The target was UPF0125 protein HNR38_000361, from Gammaproteobacteria.

Target sequence: MQVEVAYARPDKQRIVPVKVPEGTTVLEAVKLSGITEVFPEIEPDAIDMGIFGKVVKSPSEQALREGDRIELYRPLKIDPKQARLNRARKKG

Starting minibinder: PITLLGITKAEMKEVVRLYNEHGKDAAIAELRKIRRRRPPELLLILAVQYIRKYLESAAEDGIEKVTVEDLAEFIRDQTGDKYADEVDAFLAQ

Structure prediction before any mutation:
């Protein structure tokens, strides 16, 4: 079956099609895609993953369906709570 | 139309309205619909992620009301100077 693995940074975005056997998990497809060759910063065992915007809780256990698009979510640069505190300090 | 990481102001206003009126789960469901509307727009992965993370944190902290400005400024926090002009233009419209 064919699935897609997508990753985006503000400056660079890519989608990689991957052919995988039926029963392949989300994590397995990410490792097979070679997306880490395009983005060496990706750590497949640590990065958050989703399918069409829905977060996958257990990428090593969730099987894929034909046409699924896996999304890799890079770590936030600034924590949301810290961002709100920073805005409050700018008070004016 | 001016967008920010692929999200339109109308879409962001609807996400904000849903959060303020119905809570984070309704807003997150709308973000997923937005992501699905334009599958080739890979920058939406970032917009949806950043907005979702902000709203989850806000809900965890008991914040009942957010604004379009809150979400756009959080995007600026994540993207730095690269999208600063787009954030300014987005908020100005």
């Amino acid at each position: 079956m064919q699935v897609e693995v997508a990753y985006a940074r503000p400056d660079k975005q890519r989608i990689v099609p991957v052919k995988v056997p039926e029963g392949t998990t989300v994590l397995e497809a990410v490792k097979l895609s070679g997306i880490t060759e395009v983005f060496p910063e990706i750590e497949p065992d640590a990065i958050d993953m989703g399918i069409f915007g829905k977060v996958v809780k257990s990428p090593s256990e969730q099987a894929l369906r034909e046409g699924d698009r896996i999304e890799l979510y890079r770590p936030l640069k600034i924590d949301p709570k810290q961002a709100r505190l920073n805005r409050a300090r700018k008070k004016g | 139309p001016i967008t920010l990481l692929g999200i339109t102001k109308a879409e962001m206003k609807e996400v904000v309205r849903l959060y303020n009126e119905h809570g984070k789960d309704a807003a997150i469901a709308e973000l997923r619909k937005i992501r699905r509307r334009r599958p080739p727009e890979l920058l939406l992965i970032l917009a949806v992620q950043y907005i979702r993370k902000y709203l989850e944190s806000a809900a965890e902290d008991g914040i009942e009301k957010v604004t379009v400005e809150d979400l756009a400024e959080f995007i600026r926090d994540q993207t730095g100077d690269k999208y600063a002009d787009e954030v300014d233009a987005f908020l100005a419209q």

All structures and binding effects described here were computed, not measured.

The first candidate combined the binder mutations R32→W, K53→Y and A58→W. The original residues touched the target's K54, L76 and, faintly, R84, respectively. Predicted affinity decreased relative to the starting design, which remained the current lead. W32 hydrogen-bonded to the target's G53 backbone and Y53 to its D48, while W58 leaned on its R84. However, the binder's Y54 contact and S57 hydrogen bond with R84 disappeared, perhaps outweighing those gains.

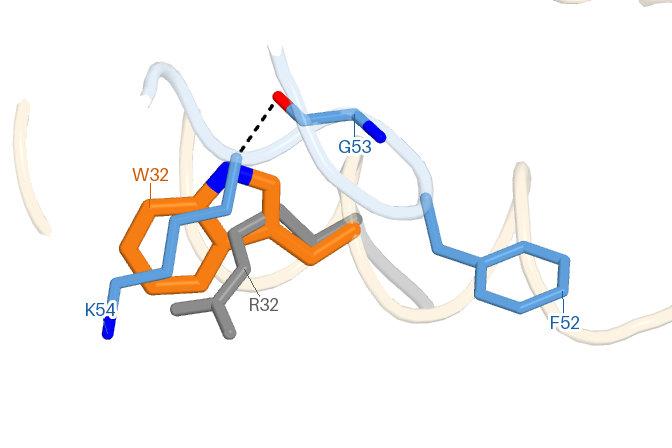
R32→W beside target F52, G53 and K54, with the old side chain in gray, the new one in orange and target residues in blue. The close-ups each come from a single predicted structure, whose polar contacts are dashed; a bond that most other predictions lack is treated as absent in the text.

Next came P40→R, V48→F and D61→E. P40 grazed target R69, V48 had no steady partner, and D61 touched target K81 and salt-bridged R84. The prediction was that affinity would probably increase, and this became the current lead. R40 formed a salt bridge with target E4, despite nearing the positive R69, and F48 reached target G53. E61 kept its predecessor's partners. Either new attraction may have helped.

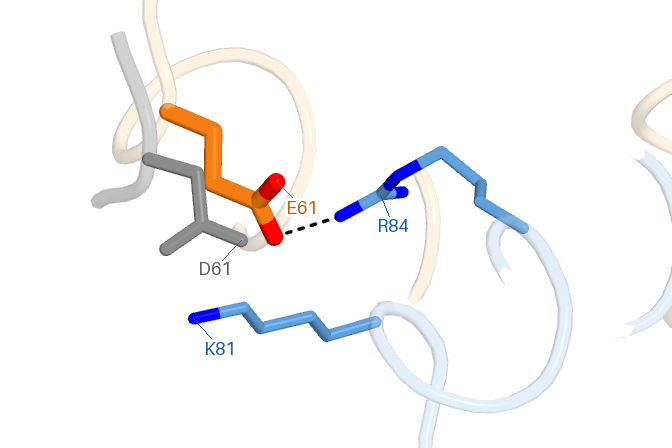
D61→E with target K81 and R84.

Another candidate carried L42→Y, Q78→M and K82→F. L42 lay along target Q13, R14 and I15, and K82 against P10 and D11. Q78 touched target L76 and hydrogen-bonded to the backbone of K77 and I78. With these mutations, the binder was expected to bind far less tightly. F82 kept the same neighbors, but Y42 lost R14, M78 lost the hydrogen bonds, and binder I45 left target E71 and Y73. Both packing and polar anchoring seemed to suffer.

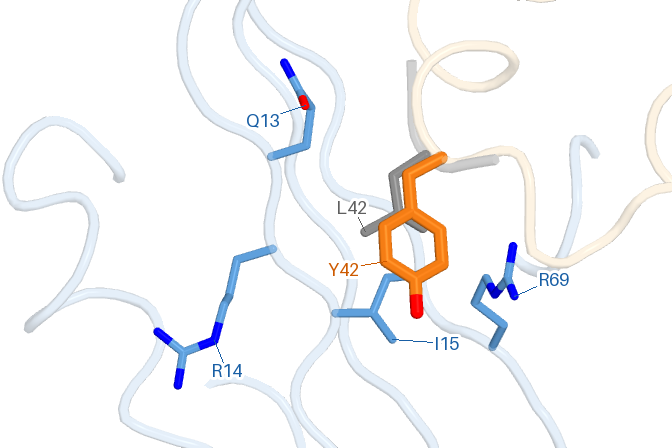
L42→Y with target Q13, R14, I15 and R69.

E61→D shortened the acidic side chain facing target K81 and R84. Computed affinity roughly matched that of the current lead, so E61 stayed. Aspartate made the same contact and salt bridge, suggesting that the earlier gain came from R40, F48 or both.

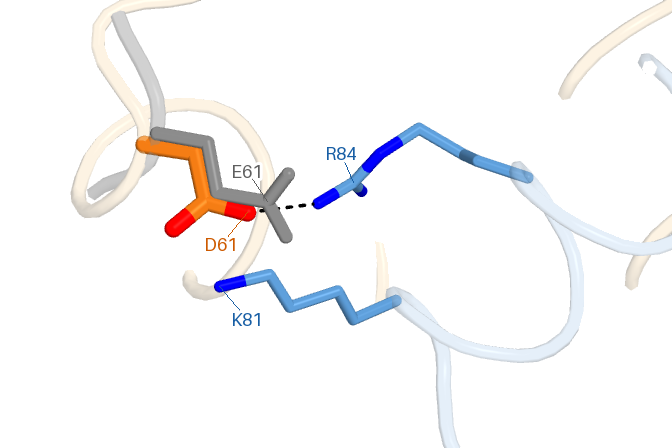
E61→D beside target K81 and R84.

Q49→N trimmed a helix 3 residue that rested on target Y73 and hydrogen-bonded to the R74 backbone. Affinity was predicted to rise, and N49 joined the current lead. Both interactions survived, while binder L46 gained contact with target R74, F48 met Y73, and Y50 hydrogen-bonded to R74. The shorter amide may have let its neighbors settle closer.

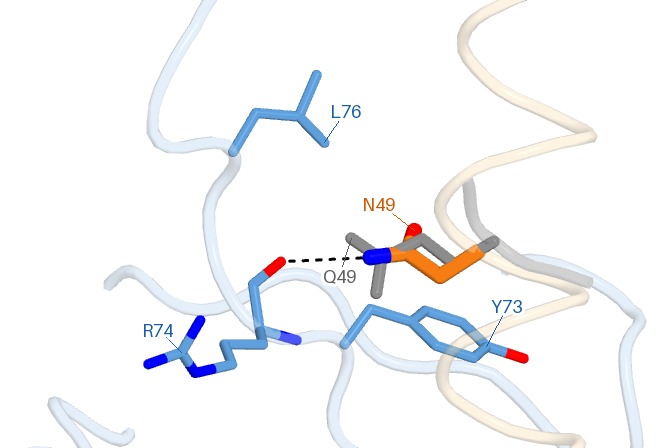
Q49→N with target Y73, R74 and L76.

K82→L replaced a helix 5 lysine lying against target D11. With leucine, the binder was expected to hold less tightly, and K82 stayed. L82 touched both P10 and D11 on the target, but a positive side chain probably suited the acidic D11 better than a greasy one.

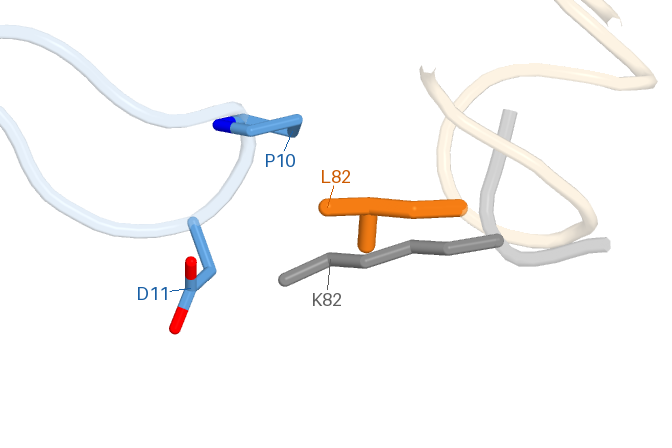
K82→L next to target P10 and D11.

L46→Y, S57→Y and I63→L arrived together. L46 nestled among target A8, R9, P10 and R74. S57 touched target P80 and hydrogen-bonded to R84, which binder I63 also touched. Modelled affinity fell far below that of the current lead. Y46 kept only R74, while L63 stayed on R84. Y57 spread across P80, K81 and R84, and binder E61 lost its K81 contact and R84 salt bridge. The rings were plausibly too bulky for one or both sites.

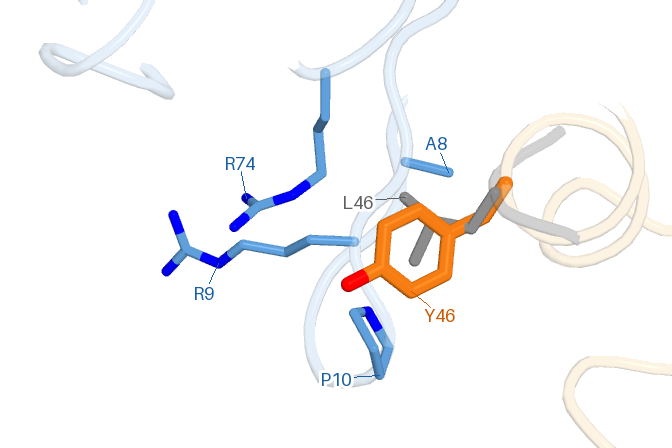
L46→Y with target A8, R9, P10 and R74.

K53→H changed a helix 3 lysine that touched target L76 and salt-bridged target D48. By the prediction, affinity would probably stay put, and the mutation was not kept. H53 retained L76 but not the bridge, and binder F48 slipped off target Y73, so neither lost interaction seemed essential.

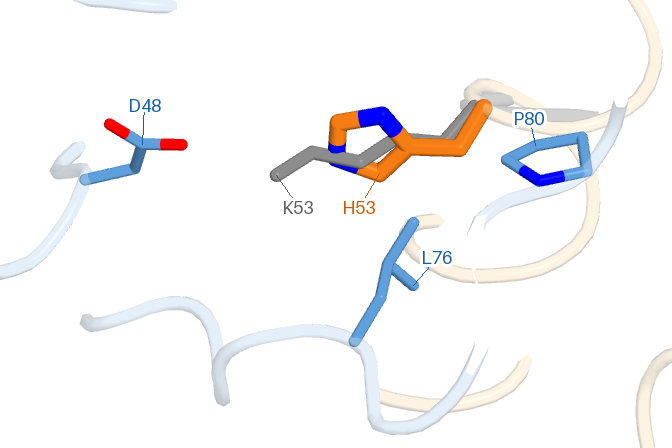
K53→H with target D48, L76 and P80.

The next candidate had R36→V, L46→E and F48→V. R36 lay on target F52, L46 in its niche by A8, and F48 on target G53 and Y73. This binder was expected to bind about as tightly, leaving the current lead in place. V36 still touched F52, E46 kept A8 and salt-bridged target R74, and V48 lost steady contact. The new charge pair may have offset the lost packing.

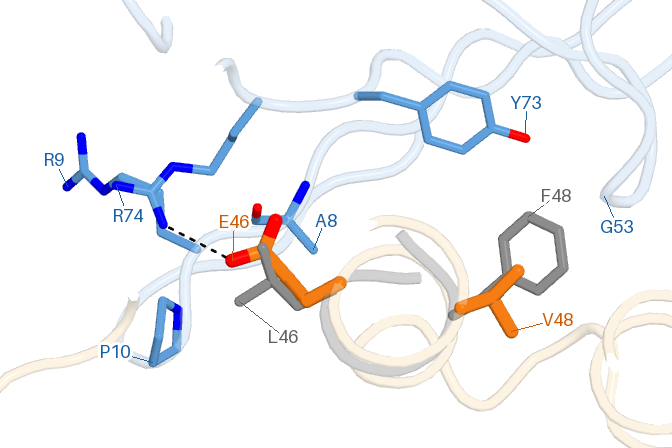
L46→E and F48→V with target A8, R9, P10, G53, Y73 and R74.

D77→A removed a helix 4 carboxylate whose side chain touched target I78. Predicted affinity was about level with the current lead, which kept D77. Alanine only brushed target K77 and I78, suggesting that this position contributed little.

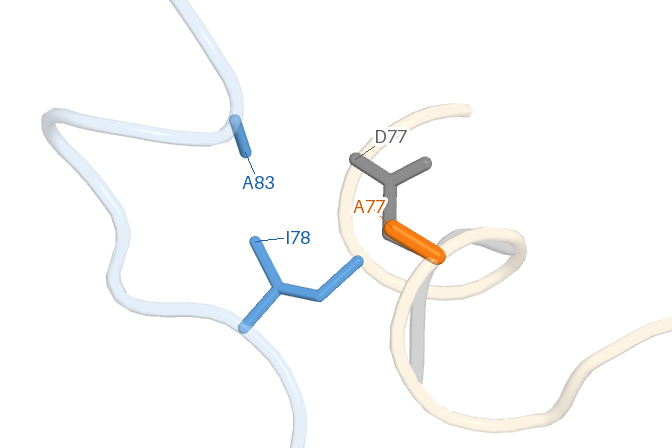
D77→A near target I78 and A83.

Y50→K, A58→Q and Q78→M followed. Y50 hydrogen-bonded to target R74 and touched L76, A58 grazed target R84, and Q78 held the target's K77 and I78 backbone. A large drop in affinity was predicted. K50 lost the R74 bond and scarcely reached L76, while Q58 remained peripheral. M78 lay along L76 to I78 but hydrogen-bonded only through its own backbone, to K77. Losing the ring at 50, the amide at 78 or both was the likely cost.

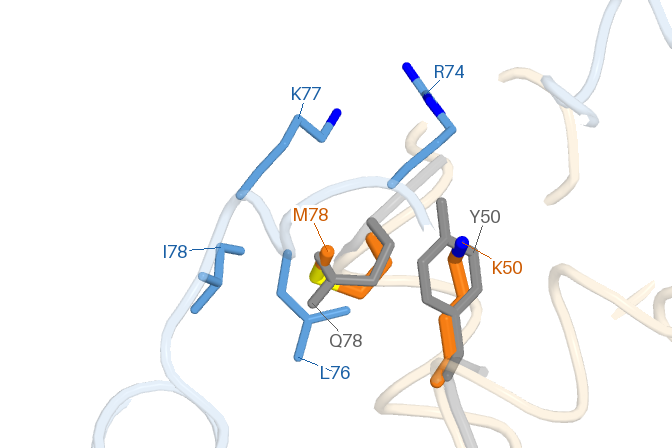
Q78→M and Y50→K with target R74, L76, K77 and I78.

E69→K reversed the charge of a helix 4 residue with no steady target contact. The binder was expected to bind less tightly, so E69 remained. K69 found no partner either, so contacts did not explain the result. Added positive charge may have been unwelcome near the target's basic C-terminal helix.

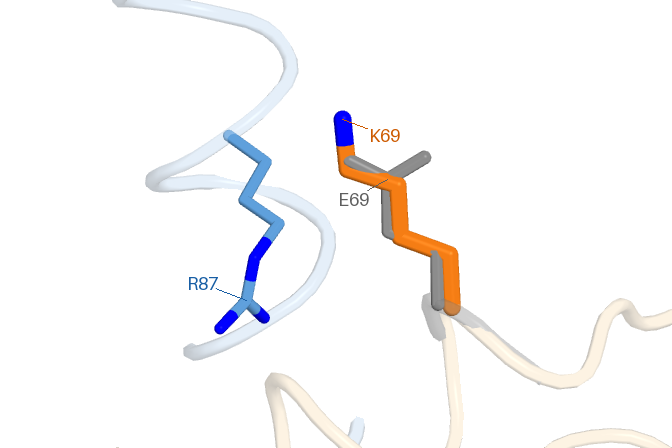
E69→K and target R87.

Another candidate combined F48→M, E73→K and Q78→K. F48 touched target G53 and Y73, E73 touched target R87, and Q78 engaged target L76 to I78. Computed affinity decreased sharply relative to the current lead. M48 and K73 made no lasting contacts, and K78 kept only a hydrogen bond to the target's K77 backbone. Besides the lost packing, the lysines may have been repelled by this positively charged stretch.

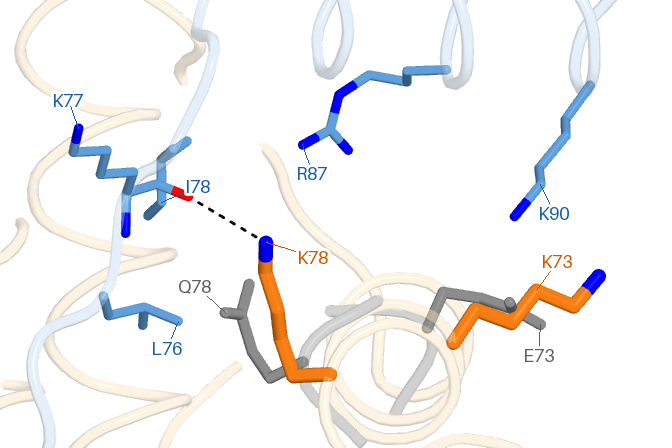
Q78→K and E73→K with target L76, K77, I78, R87 and K90.

Then came R40→K, L46→I and N49→Q. R40 by now only grazed target E4, L46 spanned target A8 to P10 and R74, and N49 held target Y73 and the R74 backbone. The prediction was that affinity would probably decrease. K40 had no stable partner and I46 lost R74. Q49 kept the same contacts, but binder F48 left Y73. Undoing the favorable Q49→N mutation likely explained at least part of the decline.

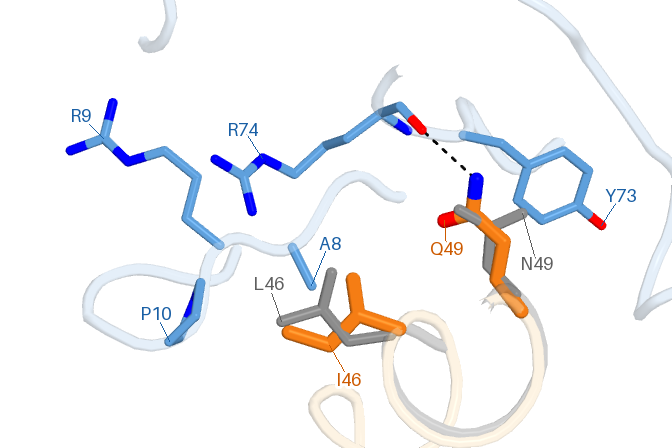
L46→I and N49→Q with target A8, R9, P10, Y73 and R74.

G62→D, Q78→N and K82→P changed a loop glycine without steady contacts, the glutamine on target L76 to I78, and the lysine by target D11. With these, binding was expected to be much weaker. N78 preserved the hydrogen bonds, but P82 lost D11 and D62 merely skimmed target R84, from which binder E61 and I63 detached. Replacing a flexible glycine or putting proline in a helix could have distorted the binder.

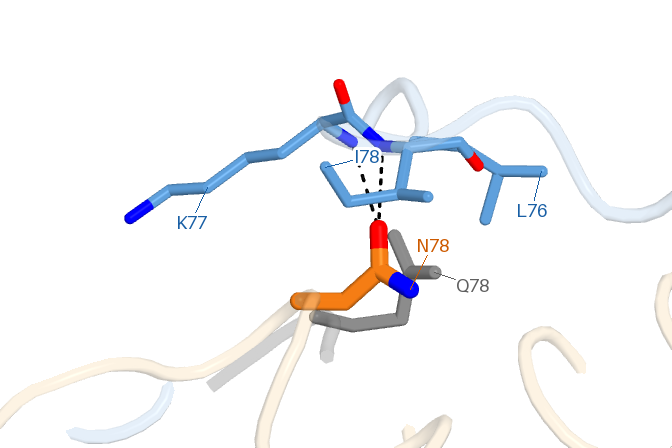
Q78→N with target L76, K77 and I78.

R35→L, K53→H and Q78→N were also tried together. R35 rested on target F52 and salt-bridged E71, but sat near the positive R69. K53 engaged target D48 and L76, and Q78 target L76 to I78. Predicted affinity increased relative to the current lead, and all three were kept. L35 stayed on F52, H53 stayed on L76, and N78 maintained the bonds to the K77 and I78 backbone. Binder I45 also gained R69. Since K53→H alone had been neutral, relief of repulsion at 35 or a better-fitting amide at 78 seemed the likelier cause, though neither was isolated.

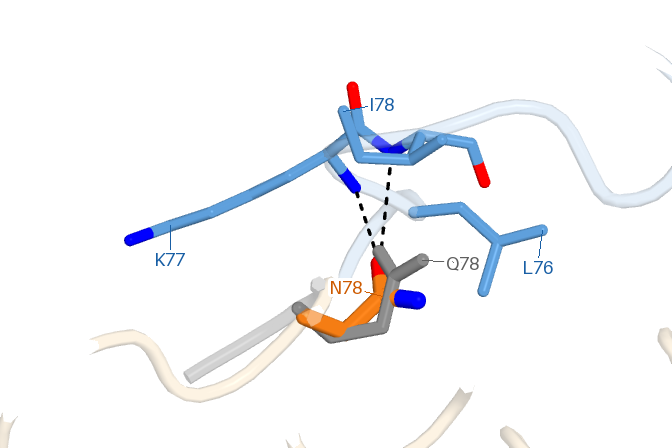
Q78→N alongside target L76, K77 and I78.

That candidate was the best overall. It carried R35→L, P40→R, V48→F, Q49→N, K53→H, D61→E and Q78→N, had a confidently modelled interface, and was predicted to bind far better than the start.

Final sequence: PITLLGITKAEMKEVVRLYNEHGKDAAIAELRKILRRRPRELLLILAFNYIRHYLESAAEEGIEKVTVEDLAEFIRDNTGDKYADEVDAFLAQ

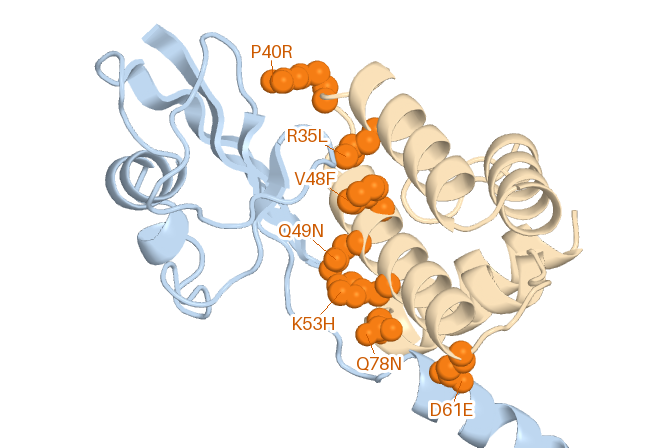
The final complex, with the target in pale blue, the binder in pale orange and side chains that differ from the start as orange spheres.

The predictions favored a binder with a largely hydrophobic helix 3: L42 along target Q13 to I15, I45 and F48 against target Y73, L46 by target A8 to P10, and Y50 on target L76. The clearest single gain came from a short amide at binder position 49, bonded to the target's R74 backbone. The best design also placed an amide at 78 against the target's K77 and I78 backbone, leucine at 35 on target F52, and arginine at 40 by target E4.

Around that core, the predictions favored complementary charge on the binder: lysine over leucine at 82, glutamate over lysine at 69, and either acid at 61 facing target R84. Histidine at 53 and alanine at 77 were tolerated. The choices to avoid, though tested only in combinations, were tyrosines at 42, 46 and 57, lysines at 50 and 73, loss of the amide at 78, and backbone-altering mutations at 62 and 82.